User: How does the starting nanobody sit on its target, an FCP1 homology domain-containing protein from Roseateles?
Target: MFTDFDGVLHSARGSNGRMLPFEWVTILADELAAFTDVGVCVHSSWREQFADDYLRDFLGPLASRFAGAVPRGAKAAAIAQFLHAQPRIVDALVLDDEPDEVRNCGAVILPCDPQLGISCSQTRRRLRAWLRGTAAPMS
Nanobody: QVQLVESGGGLVQPRGSLRLSCAASGFTFDPFPYSWYRQAPGKEREMVSTIITWDDRTNYSDSVKGRFTISRDNAKNTVYLHMNSLKPEDTAVYYCNAQQGRDQPWGQGTQVTVSS

Co-folded model of the target and the binder:
């Protein structure tokens, strides 16, 4: 799956200037816990400022799932380029609070509320539906 | 929201030193990464240094490693860039930014000029 940071793993504007960076990463990790075949790729604008080691560290409990950052540039094209270079990726989901920026990337888009991100219960229900419909069986 | 104001730039001779300040206005100092960027005339803005405020890790571009030091003073809501061994190629407008959302406007910056 491809994840943004702002508006997905924490609020896009901060929680009224009081949000903690990556405060929702444990929520996403809990949702993925039963799905060992799901890798996490980063398409956040933070990839243009921080090396992969920092991006992996920001993912906290998701760090072991880190499969890389997409190339620099426009997000939709960068995701498409990453998918083209990784033919083993057969199903992909993109978490983004600005779905227009990832339109036509070649993957399913799960829009996130920029203030709630993955903490939104409706967003998590849609994520679970995708996981159960596309993730590899446990046995 | 937090406003970030850069200061401390000026004209300095080669191998000289300057300290830049990035002051957060208001009483909220958000726990975000704070970064210094610079932009020379006709060039793209480039990252210079970042401090990760929740664990104080720092990052530097290769062009400034060993010469520049980023730090913070939470009591003053201020991030500093200590610049030593300055070179003419360090001449640029320096900006600070916090990673507190997608649409943070850039300020006016502070000019650093290293005479050749």
């Amino acid at each position: 799956m491809f994840t943004d940071f702002d508006g997905v793993l924490h609020s896009a504007r901060g929680s009224n200037g009081r949000m903690l960076p990556f405060e929702w990463v444990t929520i996403l990790a809990d949702e993925l816990a039963a799905f060992t075949d799901v890798g996490v790729c980063v398409h956040s604008s933070w990839r243009e400022q921080f090396a992969d080691d920092y991006l992996r560290d920001f993912l906290g409990p998701l760090a072991s799932r880190f499969a890389g950052a997409v190339p620099r540039g426009a997000k939709a094209a960068a995701i498409a380029q990453f998918l083209h270079a990784q033919p083993r990726i057969v199903d992909a989901l993109v978490l983004d609070d600005e779905p227009d920026e990832v339109r036509n990337c070649g993957a399913v888009i799960l829009p996130c509320d920029p203030q709630l991100g993955i903490s939104c219960s409706q967003t998590r229900r849609r994520l679970r539906a995708w996981l159960r419909g596309t993730a590899a069986p446990m046995s | 929201q937090v406003q970030l104001v850069e200061s401390g730039g000026g004209l300095v001779q080669p191998r000289g030193s300057l300290r830049l300040s990035c002051a957060a206005s208001g009483f909220t100092f958000d726990p975000f990464p704070y970064s210094w960027y610079r932009q020379a005339p006709g060039k793209e803005r480039e990252m210079v240094s970042t401090i990760i405020t929740w664990d104080d890790r720092t990052n530097y571009s290769d062009s400034v490693k060993g010469r520049f030091t980023i730090s913070r003073d939470n009591a003053k809501n201020t991030v500093y860039l200590h610049m030593n061994s300055l070179k003419p190629e360090d001449t640029a407008v320096y900006y600070c930014n916090a990673q507190q959302g997608r649409d943070q406007p850039w300020g006016q910056g502070t000019q650093v000029t290293v005479s050749s």

Reply: It has no reliably predicted position there. All structures and outcomes here come from computation, not measurement, and real binding may differ. Residues are numbered sequentially along each chain, not by an antibody scheme.

User: Could changing the binder's proline 31 to leucine and arginine 57 to lysine boost binding?

Reply: No, predicted binding falls. Neither version settles on the target, so no contacts explain the effect of these CDR1 and CDR2 substitutions. The starting design stays.

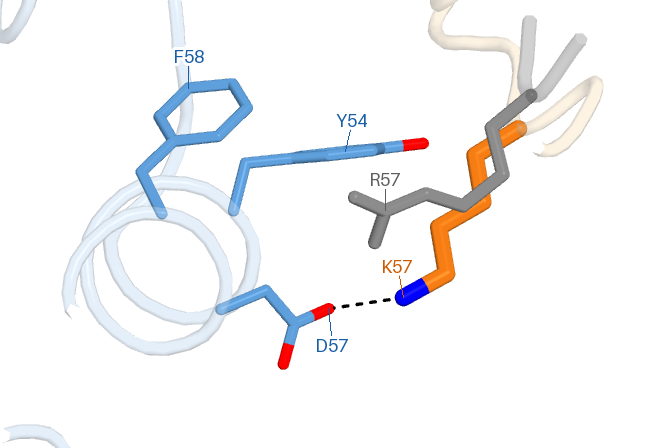
Arginine 57 to lysine near target Tyr54, Asp57 and Phe58, with the old side chain gray, the new orange and the target blue. The close-ups each come from a single predicted structure, whose polar contacts are dashed; the text goes by what most predictions agree on, which may be fewer bonds.

User: With phenylalanine 29 to tyrosine and asparagine 59 to valine, would the grip loosen?

Reply: No, it is expected to tighten, making this the best design so far. The binder now finds a definite position, with Val59 in CDR2 against target Phe50 and Tyr54. A nonpolar side chain plausibly suits those rings. Tyr29 makes no consistent contact, though either substitution could contribute.

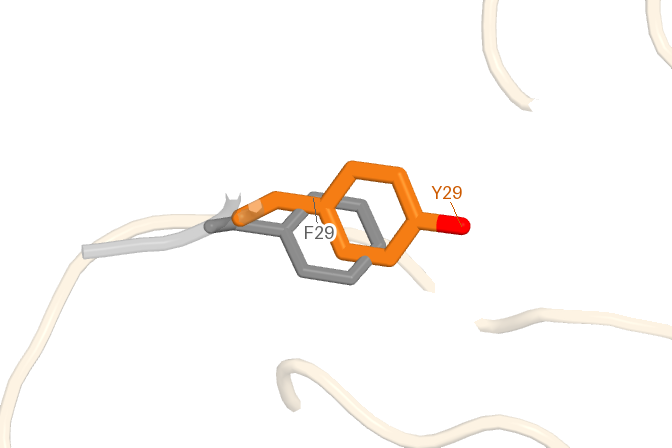
Phenylalanine 29 to tyrosine, with no target residue close enough to draw.

User: Would phenylalanine 32 to histidine and isoleucine 52 to valine give a firmer hold?

Reply: No, a much weaker one is predicted, so both are dropped. Phe32 nestles among target His10, Met19, Leu20, Pro21 and Trp46, while Ile52 meets target Phe50, Tyr54 and Phe58. The candidate has no clear placement, perhaps because both replacements offer less nonpolar surface.

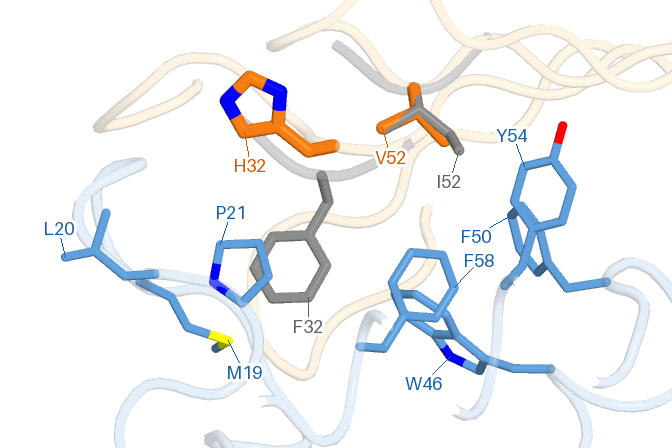
Phenylalanine 32 to histidine and isoleucine 52 to valine, overlaid on the earlier pose near target Met19, Trp46 and Phe50.

User: Is the complex more or less stable with phenylalanine 32 to threonine and aspartate 103 to tyrosine?

Reply: Far less stable in the model, and neither is kept. Threonine removes the ring from that nonpolar patch, and tyrosine cannot replace the salt bridge from Asp103 in CDR3 to target Arg13. Either loss could explain why the binder no longer settles.

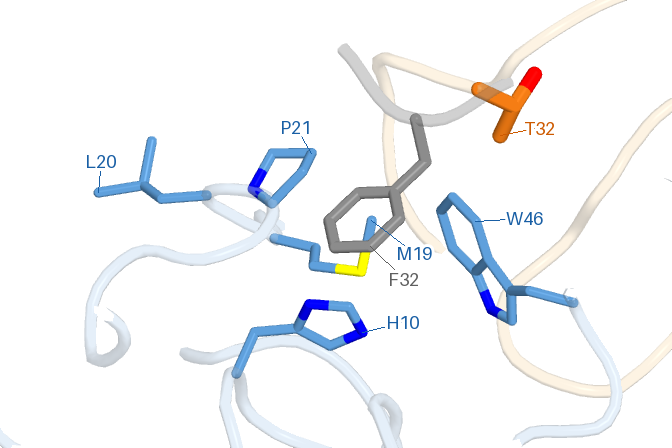
Phenylalanine 32 to threonine near target His10, Met19 and Trp46.

User: Is glutamine 99 to isoleucine better, worse or the same for binding?

Reply: Much worse, by prediction, so Gln99 stays. It lies against target Trp46 and hydrogen-bonds to target Gln49. Isoleucine cannot make that bond, which may matter in this design, since the pose becomes uncertain.

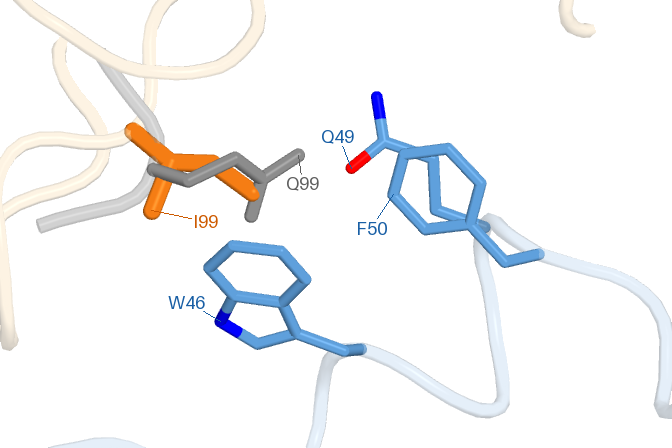
Glutamine 99 to isoleucine near target Trp46, Gln49 and Phe50.

User: Could threonine 50 to lysine and aspartate 103 to glutamine strengthen binding?

Reply: No, they likely weaken it greatly and are discarded. Lysine brings a long, charged chain where Thr50 touches the target's Phe50, and glutamine removes the charge pairing with target Arg13. Both may contribute to the lack of a defined pose.

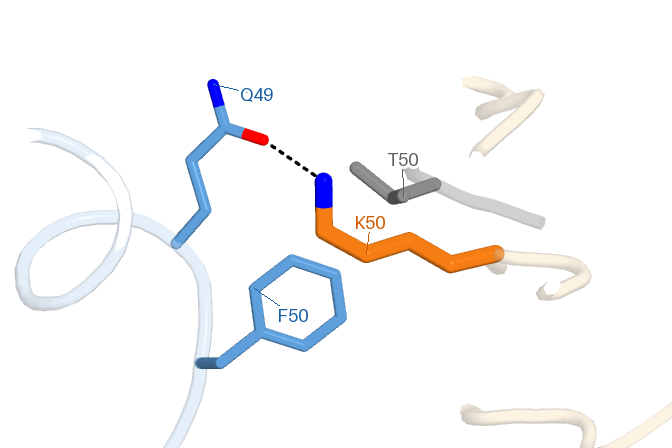
Threonine 50 to lysine near target Gln49 and Phe50.

User: Would the binder lose grip with phenylalanine 32 to tyrosine, isoleucine 52 to threonine and arginine 102 to valine?

Reply: Yes, the predicted grip loosens sharply, so none is kept. Two nonpolar contact residues gain hydroxyls, and valine gives up Arg102's salt bridges to target Asp4, Asp97 and Glu98. No dependable placement remains, and the causes cannot be separated.

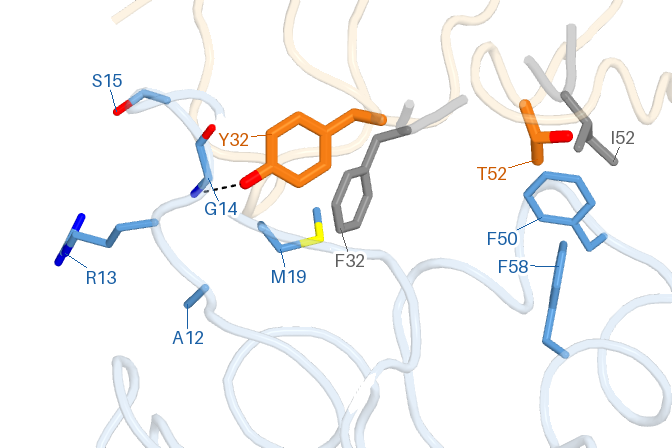
Phenylalanine 32 to tyrosine and isoleucine 52 to threonine, with target Met19, Phe50 and Phe58.

User: Does it hold more firmly with proline 31 to isoleucine, phenylalanine 32 to valine and threonine 50 to leucine?

Reply: No, far less firmly in the prediction, and all are dropped. Pro31 rests on target Leu20 and Pro21, beside Phe32's patch. The replacements are nonpolar, yet the binder fails to settle, suggesting that shape matters too.

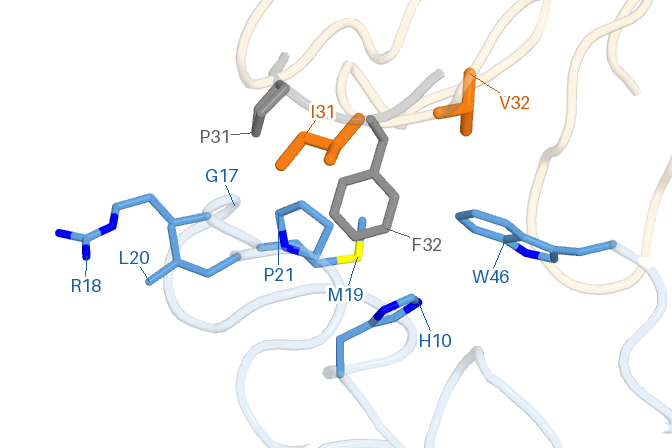
Phenylalanine 32 to valine and proline 31 to isoleucine near target Leu20, Pro21 and Trp46.

User: Do proline 33 to arginine and arginine 102 to phenylalanine make the complex more or less stable?

Reply: Much less stable, as modelled, so neither stays. Arginine may be too large and charged for Pro33's place against target Trp46 and Phe50, while phenylalanine cannot pair with the acidic residues around Arg102. The pose is unresolved.

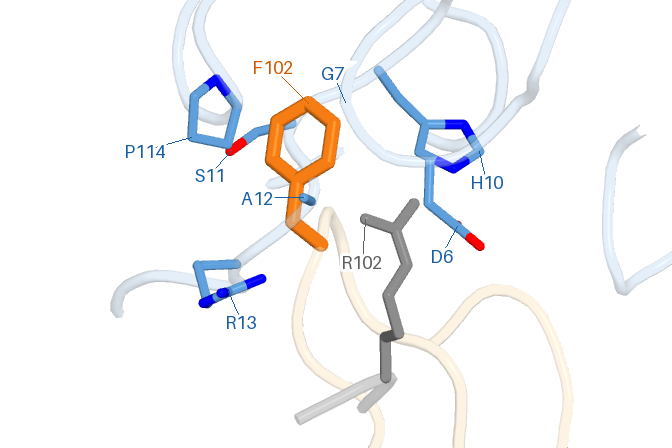
Arginine 102 to phenylalanine, overlaid on the earlier pose near target Asp6, Ala12 and Arg13.

User: Is binding better or worse with proline 33 to glycine and glutamine 100 to alanine?

Reply: Predicted binding is better, and this becomes the best design so far. Gly33 gives up proline's contacts, and Ala100, like glutamine, only grazes the target. Elsewhere, binder Tyr29 gains target Gly14 and Gly17, and binder Trp54 gains target Phe22. Binder Pro31 loses target Pro21, and Ile52 and Arg57 lose target Tyr54. Smaller residues may let the loops resettle.

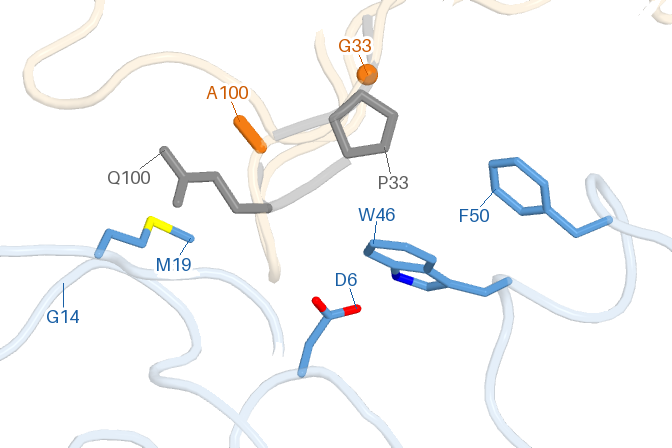
Glutamine 100 to alanine and proline 33 to glycine near target Met19, Trp46 and Phe50.

User: Could tyrosine 29 to phenylalanine and arginine 57 to glycine improve binding?

Reply: No, a large drop is expected, so both are rejected. Tyr29 lies along target Gly14, Gly17, Arg18 and Met19, and Arg57 forms a salt bridge with target Asp57. Losing the hydroxyl, the bridge or both may be what leaves the placement uncertain.

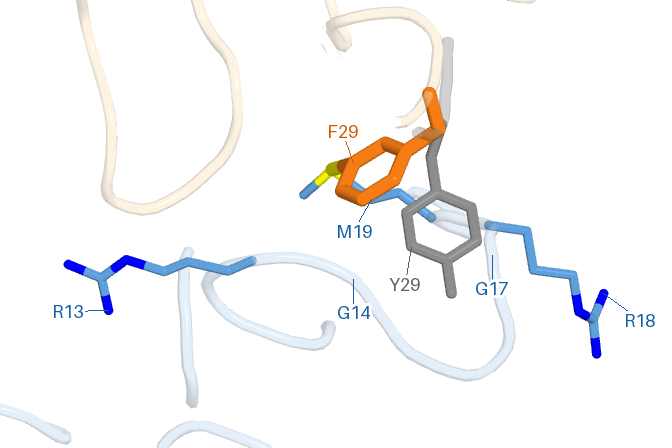
Tyrosine 29 to phenylalanine near target Gly14, Gly17, Arg18 and Met19.

User: Would aspartate 56 to glycine, glutamine 99 to isoleucine and arginine 102 to alanine loosen the grip?

Reply: No, the modelled grip tightens, giving a new best design so far. Ile99 lies against target Trp46, Gln49 and Phe50. Ala102 loses arginine's salt bridges but keeps a backbone hydrogen bond to target Ala12 and avoids like charge near target Lys75. Position 56 has no consistent contact either way. Binder Met47 gains target Gln49, and Ile52 and Arg57 regain target Tyr54. Since Ile99 fares badly alone in an earlier design, its effect seems to depend on its surroundings.

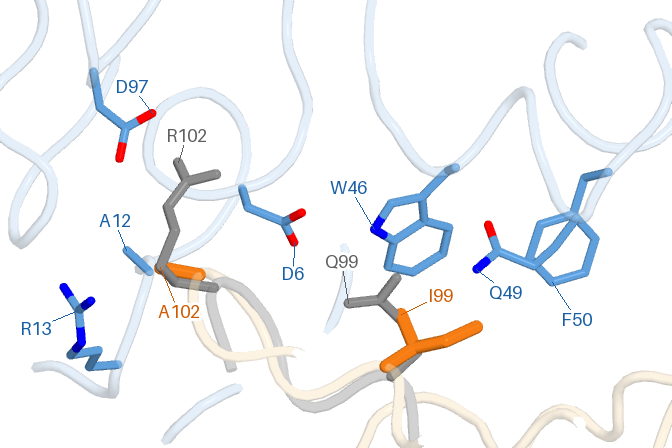
Arginine 102 to alanine and glutamine 99 to isoleucine near target Ala12, Arg13, Trp46 and Phe50.

User: Does arginine 57 to lysine, by itself, give a firmer hold?

Reply: No, the computed hold is far weaker, so Arg57 stays. Lysine keeps the charge but neither the bridge to target Asp57 nor the contact with target Tyr54, which Ile52 also loses. Arginine's reach and flat tip probably matter.

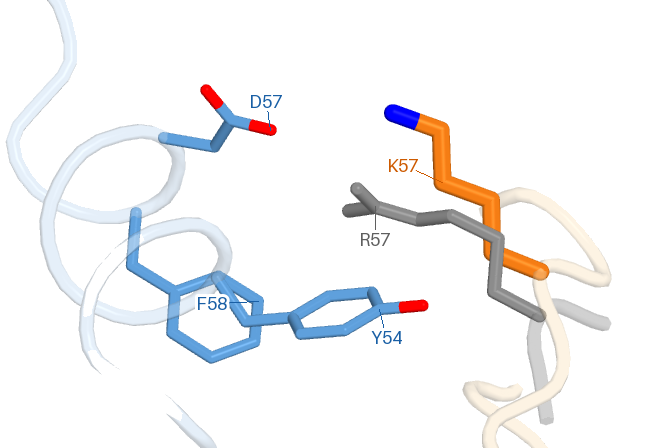
Arginine 57 to lysine near target Tyr54, Asp57 and Phe58.

User: Is the complex more or less stable with glutamine 104 to asparagine?

Reply: More stable in the prediction, making it the best design so far. Gln104 in CDR3 hydrogen-bonds to target Ser45, which the shorter asparagine merely brushes. The contacts do not explain the gain.

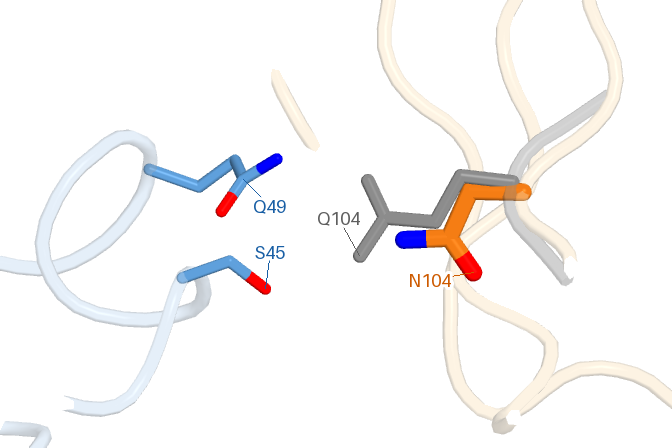
Glutamine 104 to asparagine near target Ser45 and Gln49.

User: Is alanine 100 to leucine better, worse or the same?

Reply: Far worse for predicted binding, so Ala100 stays. Both residues only graze target Ala12 and Met19, but binder Thr50 loses target Gln49. The extra bulk may shift the binder, though the contacts explain little.

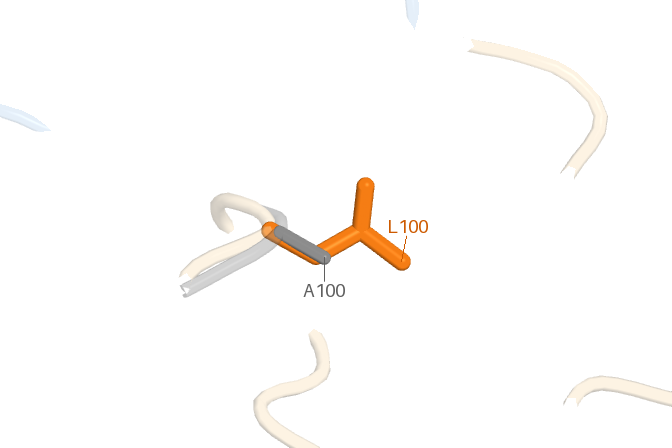
Alanine 100 to leucine, with no target residue close enough to draw.

User: Which design is best overall, and what does this target want?

Reply: The candidate adding Asn104 is best, with a confidently modelled interface and far better predicted binding than the start. It also carries Tyr29, Gly33, Gly56, Val59, Ile99, Ala100 and Ala102.
Final sequence: QVQLVESGGGLVQPRGSLRLSCAASGFTYDPFGYSWYRQAPGKEREMVSTIITWDGRTVYSDSVKGRFTISRDNAKNTVYLHMNSLKPEDTAVYYCNAIAGADNPWGQGTQVTVSS

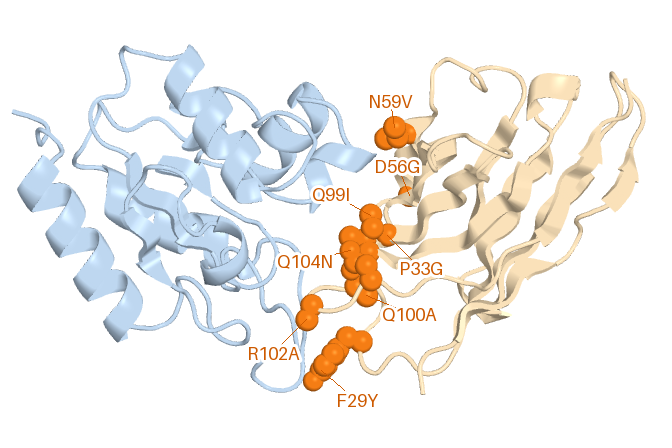
The final complex, with target pale blue, binder pale orange and side chains that differ from the start as orange spheres.

The predictions favor aromatic residues at binder Tyr29, Phe32 and Trp54, covering the target's loop from Gly14 to Phe22 and its Trp46. They favor branched nonpolar Ile52, Val59 and Ile99 across target Trp46, Phe50, Tyr54 and Phe58, with compact Thr50 alongside. The key polar links are binder Arg57 to target Asp57, framework Tyr37 to target Gln49, and backbone bonds from Thr58 to target Tyr54 and Ala102 to target Ala12.

Small residues are favored at 33, 100 and 102, and asparagine at 104. The predictions disfavor lysine at 57 and leucine at 100. Replacing Phe32 or making the nonpolar contacts polar also looks unfavorable, though those substitutions appear only in combinations.